User: What surface does this 74-residue minibinder cover on its target, a flavin reductase like domain-containing protein from Pseudomonadota?

Target: MTTVTDNVVEGDAATFRGLWRGVGSTVALIATEWEGQRHAMLATAVTSVSMEPPSLLICVNRAASAHDALTRRGAFSLGILGHAVRDLAAAIGRASGPERFAQGDWHGLAAAGRQTDGLPWLGQAQATLFCVTDQRFDYGTHTGLIARIDRAIGTSGDDPLIYCQGSYGRFSAGM

Starting binder: MKKRKLSKKEVKSLKKAVDDFFENNPDPSREEFLAFLKEKLSALGVSDDQYEEVVLFIEESGDLNMGDALDRLL

Structure prediction before any mutation:
Amino acid sequence: MTTVTDNVVEGDAATFRGLWRGVGSTVALIATEWEGQRHAMLATAVTSVSMEPPSLLICVNRAASAHDALTRRGAFSLGILGHAVRDLAAAIGRASGPERFAQGDWHGLAAAGRQTDGLPWLGQAQATLFCVTDQRFDYGTHTGLIARIDRAIGTSGDDPLIYCQGSYGRFSAGM
Amino acid sequence: MKKRKLSKKEVKSLKKAVDDFFENNPDPSREEFLAFLKEKLSALGVSDDQYEEVVLFIEESGDLNMGDALDRLL
Repeated sequence: MTTVTDNVVEGDAATFRGLWRGVGSTVALIATEWEGQRHAMLATAVTSVSMEPPSLLICVNRAASAHDALTRRGAFSLGILGHAVRDLAAAIGRASGPERFAQGDWHGLAAAGRQTDGLPWLGQAQATLFCVTDQRFDYGTHTGLIARIDRAIGTSGDDPLIYCQGSYGRFSAGM
Repeated sequence: MKKRKLSKKEVKSLKKAVDDFFENNPDPSREEFLAFLKEKLSALGVSDDQYEEVVLFIEESGDLNMGDALDRLL
């Protein structure tokens, strides 16, 4: 006779990683500029935080190429991606450094005397949130950045780019 | 046993090979990709320990940012 408690295992890294890969997540494109260089990365470790102020959290591996720029600049764009940009997003992720900006319709946010001035953003994103970091914390291998939404562009959509088990996909309502 | 540092040219070639792999295999299994990667890294003299470190980074950061993972070999 087997009970549910007979299947409980230790919460080691391999177990967590294996189970977490099955969580379907939206894919965001995070970009910033620091010391004249643009930096970008794809991310799924993104969540809303508060509505007062409107805010979100991103968790960035300290080994990521964009990590130091993100923490030093204190501001970033977050592109909400629709499924239509899957191939572009994948190409960006496989590239590194300046080559991440070689494809796509990239813009710089118009100056308004704000910390978000000049942030790079991808025109093909469904929407883009321009964020200012209010709090930073380090935990293990990652830095968490809690950021308020300063400016935004784009529209709501219903066909998000999803990532699950190492594969890009999409949301199918009512299936 | 020793970590091998790849040249910028070698890493660029590796990135091209990874791009080609995904062009030719648009929905590979994880096992298929890792076998490909192990073969390519072994051919470049990368040790099994160093390969495992790269794979761990890929899995912790998600394979979304493969360019960052491969740059760790520089």

Expert: It covers a patch of strands, loops and helices. The target offers a hydrophobic area formed by V27, L42, Y163 and Y168, loop serines S65 and S96, and arginines R17, R21, R94 and R100. The binder meets this surface with its helices and the loop between helices 3 and 4. All structures and binding outcomes here are computed predictions, not measurements. Each trial mutates the current lead, the best design so far, and is compared with it.

User: Is a gain, a loss or no change predicted from F57Y/E59D?

Expert: Essentially no change, so the starting design stays. In binder helix 3, F57 rests against target N61 and A63, whereas tyrosine only grazes A63 and A64. The shorter D59 still meets target R17 but loses the salt bridge. A new bridge from binder D27 to target R86 may compensate.

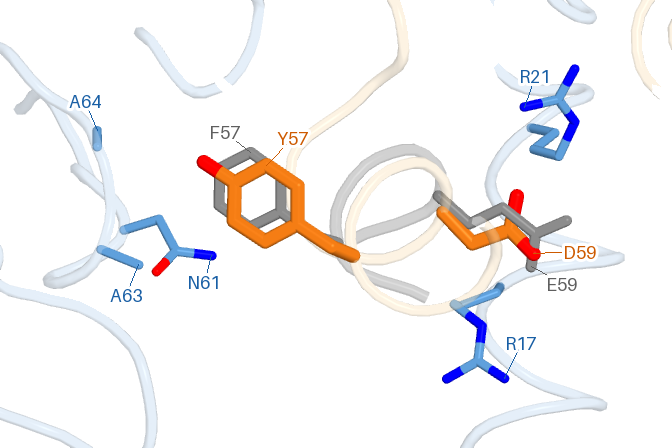
F57Y/E59D near target R17, R21, N61 and A63, with old side chains gray, new ones orange and target residues blue. Dashes in these pictures mark polar contacts in a single prediction; only those that persist from model to model count as bonds in the text.

User: How would F57Y/M66L change the binder's engagement with the target?

Expert: It strengthens predicted engagement, and this becomes the current lead. Binder Y57 lies against target A63. In helix 4, L66 keeps methionine's backbone hydrogen bond to target G93 and its contact with R94. Leucine may fit there better, but the contacts don't explain the gain, and neither mutation is isolated.

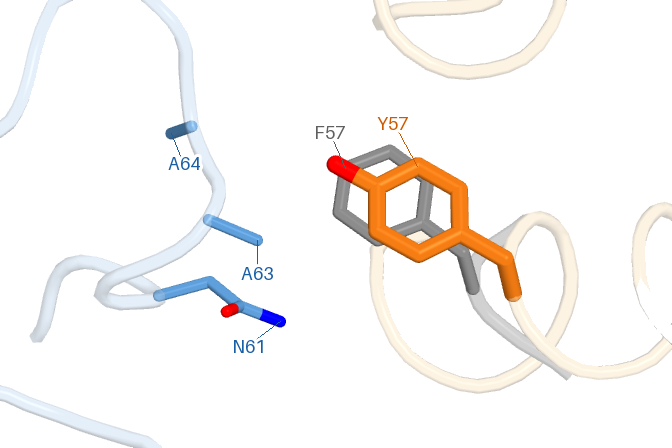
F57Y beside target N61, A63 and A64.

User: If the binder carried L64A, would its predicted binding get stronger?

Expert: No, it is expected to weaken sharply. L64, in the binder's loop, nestles among target V27, L42, A43, Y163 and Y168. With alanine, the binder cannot be placed reliably, probably because a methyl group fills too little of this hydrophobic pocket. Leucine stays.

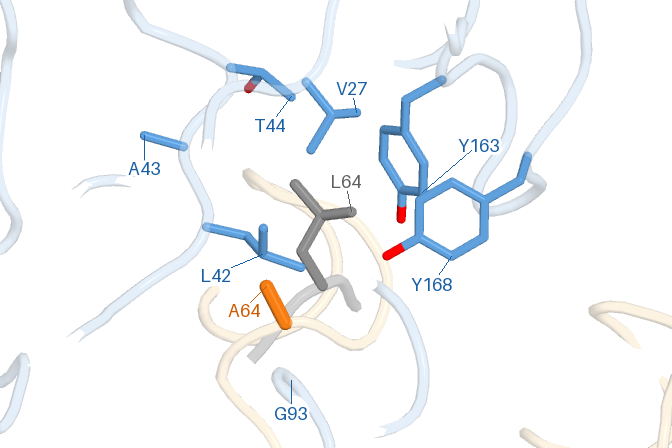
L64A among target V27, L42, A43, Y163 and Y168.

User: Would K15L/F22I/E60R/L66M tighten or loosen the grip on the target?

Expert: Loosen it greatly, by prediction, so the set is dropped. In binder helix 1, L15 trades lysine's hydrogen bond to target S96 for contact with R94, while I22 and M66 lose their predecessors' packing against that arginine. Binder E60 skims target R17, whereas R60 leans on T141. New contacts from binder D19 and D63 apparently fail to compensate, and no single mutation can be blamed.

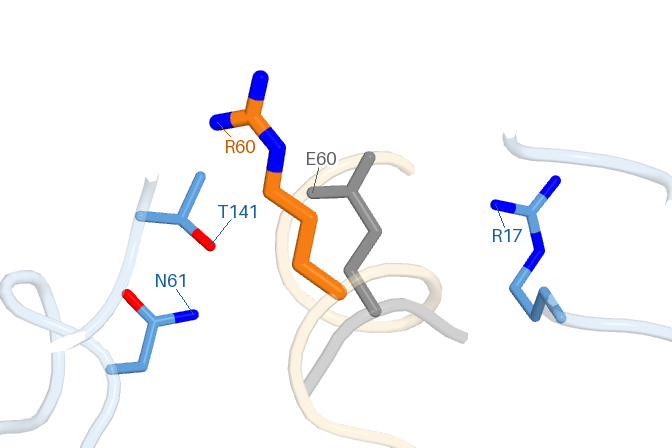
E60R with target R17, N61 and T141.

User: Gain, loss or no change from L56Y/D68E?

Expert: A predicted loss, and the current lead stands. Binder Y56 meets target R17 more fully than leucine, and E68 retains aspartate's bonds to target S65 and R100. However, binder E59 switches its salt bridge from target R17 to R21, and binder N65 loses packing against target L42 while bonding to R100. The larger side chains may unsettle their neighbours.

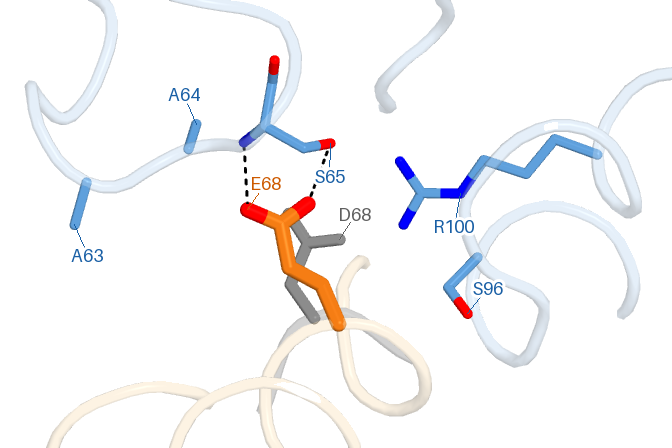
D68E near target A64, S65 and R100.

User: What would R30E/L66M do to engagement?

Expert: It weakens modelled engagement, so neither is kept. In binder helix 2, E30 removes a positive charge near target R21 but makes only glancing contact. M66 keeps leucine's contacts with target G93 and R94. The contacts leave this loss unexplained.

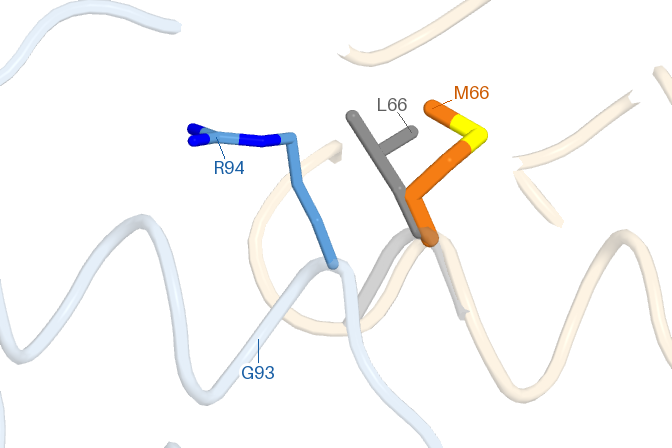
L66M beside target G93 and R94.

User: With L66S alone, would binding get stronger?

Expert: No, it is predicted to weaken, and L66 stays. Serine preserves the backbone hydrogen bond to target G93 but loses the contact with R94. This suggests that a nonpolar side chain lying along the arginine adds something the backbone cannot supply.

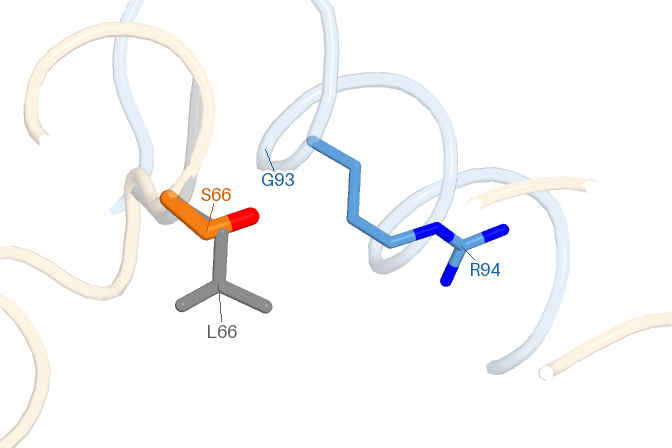
L66S with target G93 and R94.

User: Would K15L/E60V tighten or loosen the grip?

Expert: The predicted grip loosens drastically, and both are discarded. In the current lead, K15 hydrogen-bonds to target S96 and E60 brushes target R17, but the variant has no dependable placement. Both trials containing K15L fare very poorly, hinting that its polar contact matters, though neither isolates it.

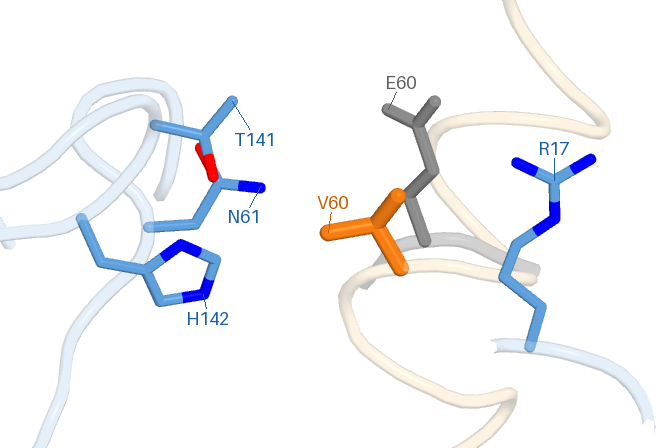
E60V near target R17, N61, T141 and H142.

User: Does D63G bring a gain, a loss or no change?

Expert: A predicted gain, so G63 enters the current lead. The binder's loop aspartate only skims target R21, Y163 and G166, and glycine keeps just a light touch on Y163. Binder E59 also moves its salt bridge from target R17 to R21. Glycine's backbone freedom may help the loop settle around binder L64.

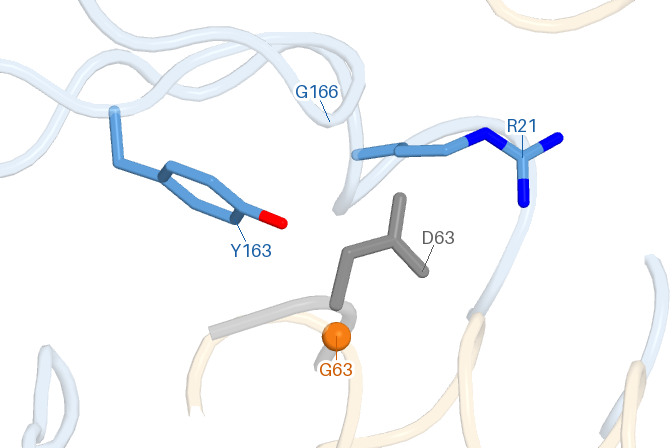
D63G beside target R21, Y163 and G166.

User: How would L64V/G67A affect engagement?

Expert: Predicted engagement falls steeply, and the pair is rejected. No trustworthy binding arrangement emerges. Valine may reach less deeply into the target pocket that L64 fills, while alanine may crowd the spot where binder G67 bonds, backbone to backbone, with target G93 and R94. Either could be responsible.

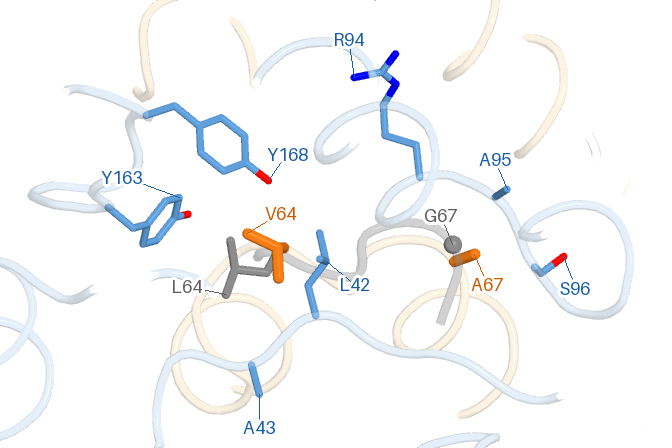
L64V/G67A with target L42, A43, R94, Y163 and Y168.

User: If the binder carried K15Q/P26A/P28E/L64F, would it bind more strongly?

Expert: No, computed binding is far weaker, so none is kept. Binder Q15 preserves the hydrogen bond to target S96, and loop positions 26 and 28 make little or no contact before or after. F64 meets target L42, Y163 and Y168 but loses V27 and A43. The flat ring may fit the pocket poorly, although removing the prolines could also make the binder floppier.

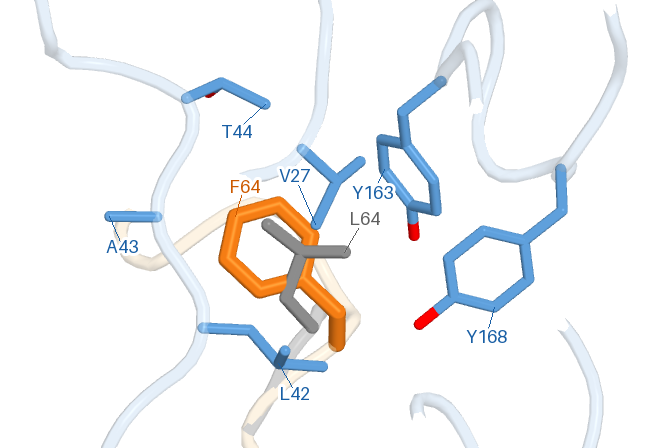
L64F among target V27, L42, A43, Y163 and Y168.

User: Would E59W/G67S make the grip tighter or looser?

Expert: Much looser, in the prediction, leaving the current lead in place. The variant finds no convincing position on the target. Tryptophan cannot form binder E59's salt bridge with target R21, and serine adds a side chain where binder G67 closely approaches the target backbone. Both are plausible causes.

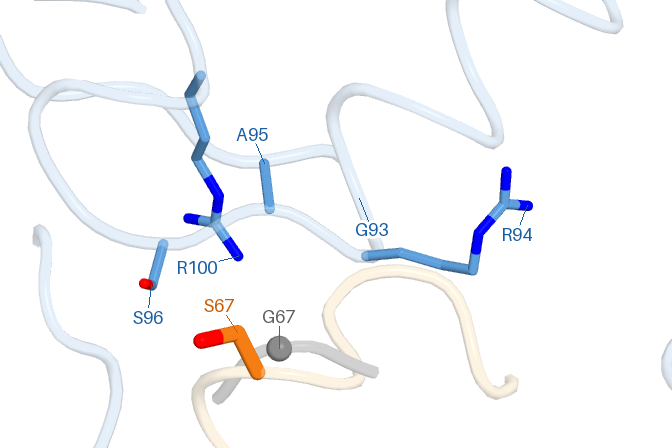
G67S near target G93, R94, A95 and S96.

User: Gain, loss or no change from D19N/R30D/D49E/L56E?

Expert: A predicted gain, and all four carry forward. Binder D30 replaces a like-charge encounter with a salt bridge to target R21, while N19 hydrogen-bonds to target R94 in place of aspartate's salt bridge. Binder E56 gives up leucine's contact with target R17, and position 49 stays off the interface. Binder E59 loses its bridge to R21, and L64 its contact with target V27. The charge reversal at 30 is an appealing explanation, but it is not isolated, and R30E earlier belongs to a losing pair.

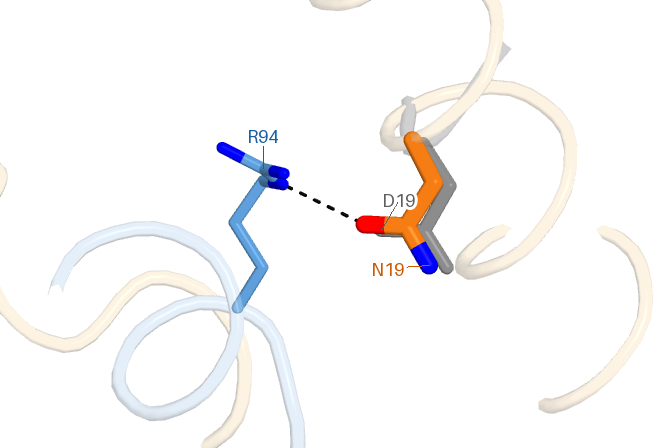
D19N beside target R94.

User: How would V18D/Y57M alter engagement?

Expert: It greatly weakens modelled engagement and is set aside. Binder V18 only grazes target R94, as Y57 does target A63 and A64, yet the variant cannot be positioned with any certainty. Such light contacts explain little. Perhaps a charge at 18 or the loss of the ring at 57 disturbs the binder's own fold.

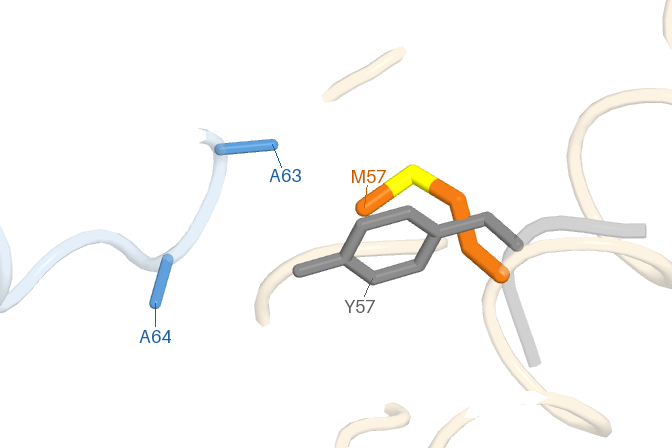
Y57M, laid onto the earlier design's pose, near target A63 and A64.

User: Would binding get stronger with E53D/S61D?

Expert: Yes, it is predicted to, and this becomes the current lead. Neither position in binder helix 3 holds a lasting target contact before or after. Elsewhere, binder E59 regains its packing and salt bridge with target R17, and L64 reaches target T44. The benefit seems indirect, perhaps from a small helix adjustment or extra negative charge near an arginine-rich surface.

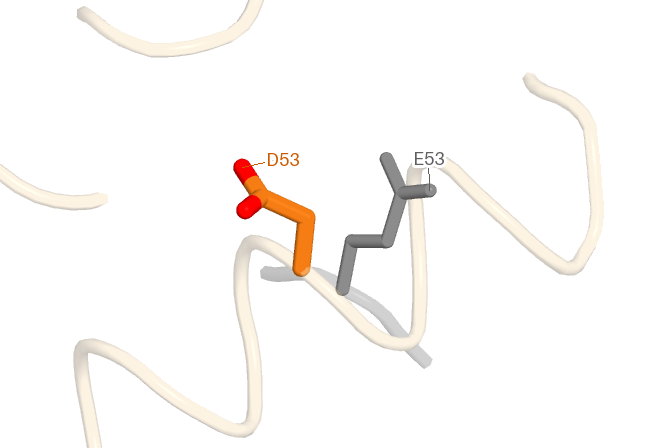
E53D, with no target residue close enough to be drawn.

User: Would D68Y tighten or loosen the hold?

Expert: The expected hold loosens severely, so D68 stays. In binder helix 4, aspartate hydrogen-bonds to the backbone and side chain of target S65 and pairs with R100. Tyrosine spreads across target M41, A64, S65, S96 and R100 and bonds to the backbone of A40, but loses aspartate's polar links. Broader contact apparently cannot replace a well-placed carboxylate.

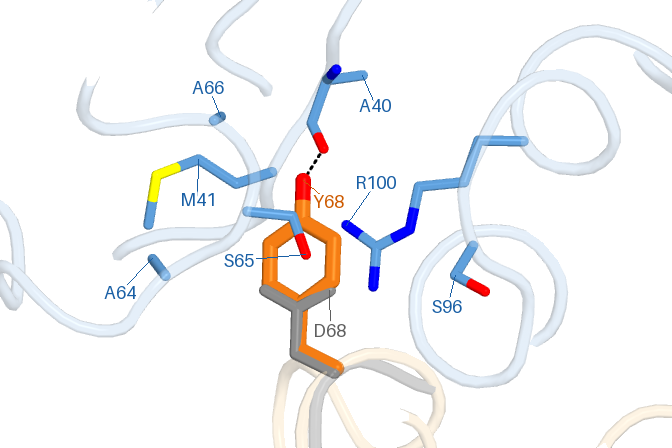
D68Y among target A40, M41, S65, S96 and R100.

User: Is N19D/D30I/E60Q/G67V a gain, a loss or no change?

Expert: A large predicted loss, and it is not adopted. The variant has no credible bound arrangement. Isoleucine cannot keep binder D30's salt bridge to target R21, and valine may obstruct binder G67's backbone bond to target G93. The other mutations alter binder N19, which bonds to target R94, and E60, which meets target T141 and H142. Every trial replacing G67 fares very poorly, though always alongside other mutations.

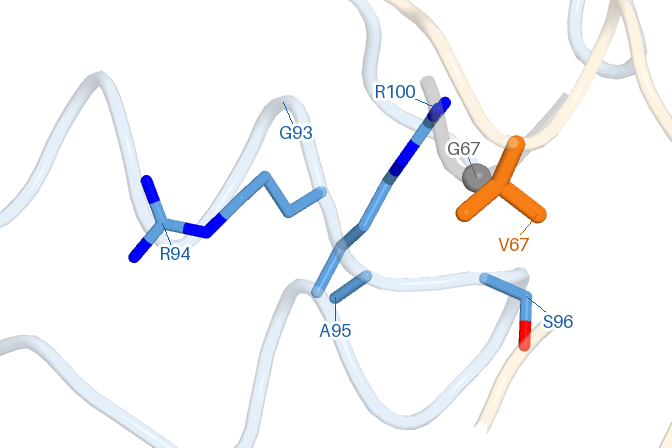
G67V near target G93, R94, A95 and S96.

User: Which design comes out best overall?

Expert: The one carrying D19N/R30D/D49E/E53D/L56E/F57Y/S61D/D63G/M66L. It is predicted to bind far better than the starting design, with a confidently modelled interface.

Final binder: MKKRKLSKKEVKSLKKAVNDFFENNPDPSDEEFLAFLKEKLSALGVSDEQYEDVVEYIEEDGGLNLGDALDRLL

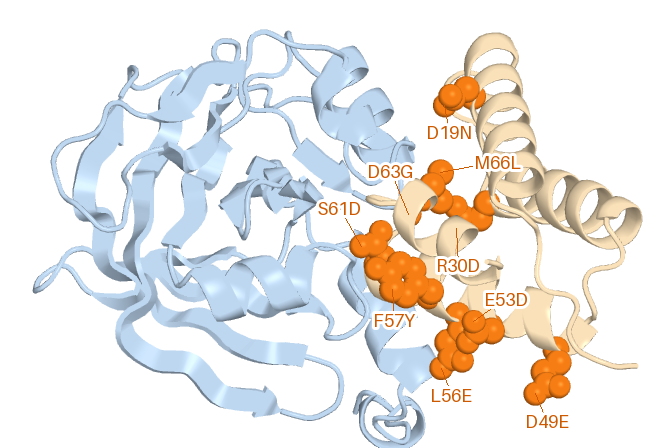
The whole final complex, with the target pale blue, the binder pale orange and side chains that differ from the start as orange spheres.

User: What does this target want from a binder?

Expert: The predictions favor an interface centred on the binder's last loop and helix 4. Single mutations support leucine at 64 in the target's hydrophobic pocket, leucine at 66 against target R94, aspartate at 68 facing target S65 and R100, and glycine at 63. Glycine at 67, close to the target backbone, also appears preferred, on evidence from combined mutations.

Around that centre, the favored design sets acidic D30 and E59 against target R21 and R17, and aromatic F22 and Y57 against target R94 and A63. Polar side chains supply hydrogen bonds: binder K15 and D71 to target S96, N19 to target R94, and E60 to target T141.

The predictions argue against shrinking binder L64 or L66 and against putting a bulky ring at 68. More tentatively, they discourage an aromatic at 64, any side chain at 67, and hydrophobic replacements for the charged residues around the rim.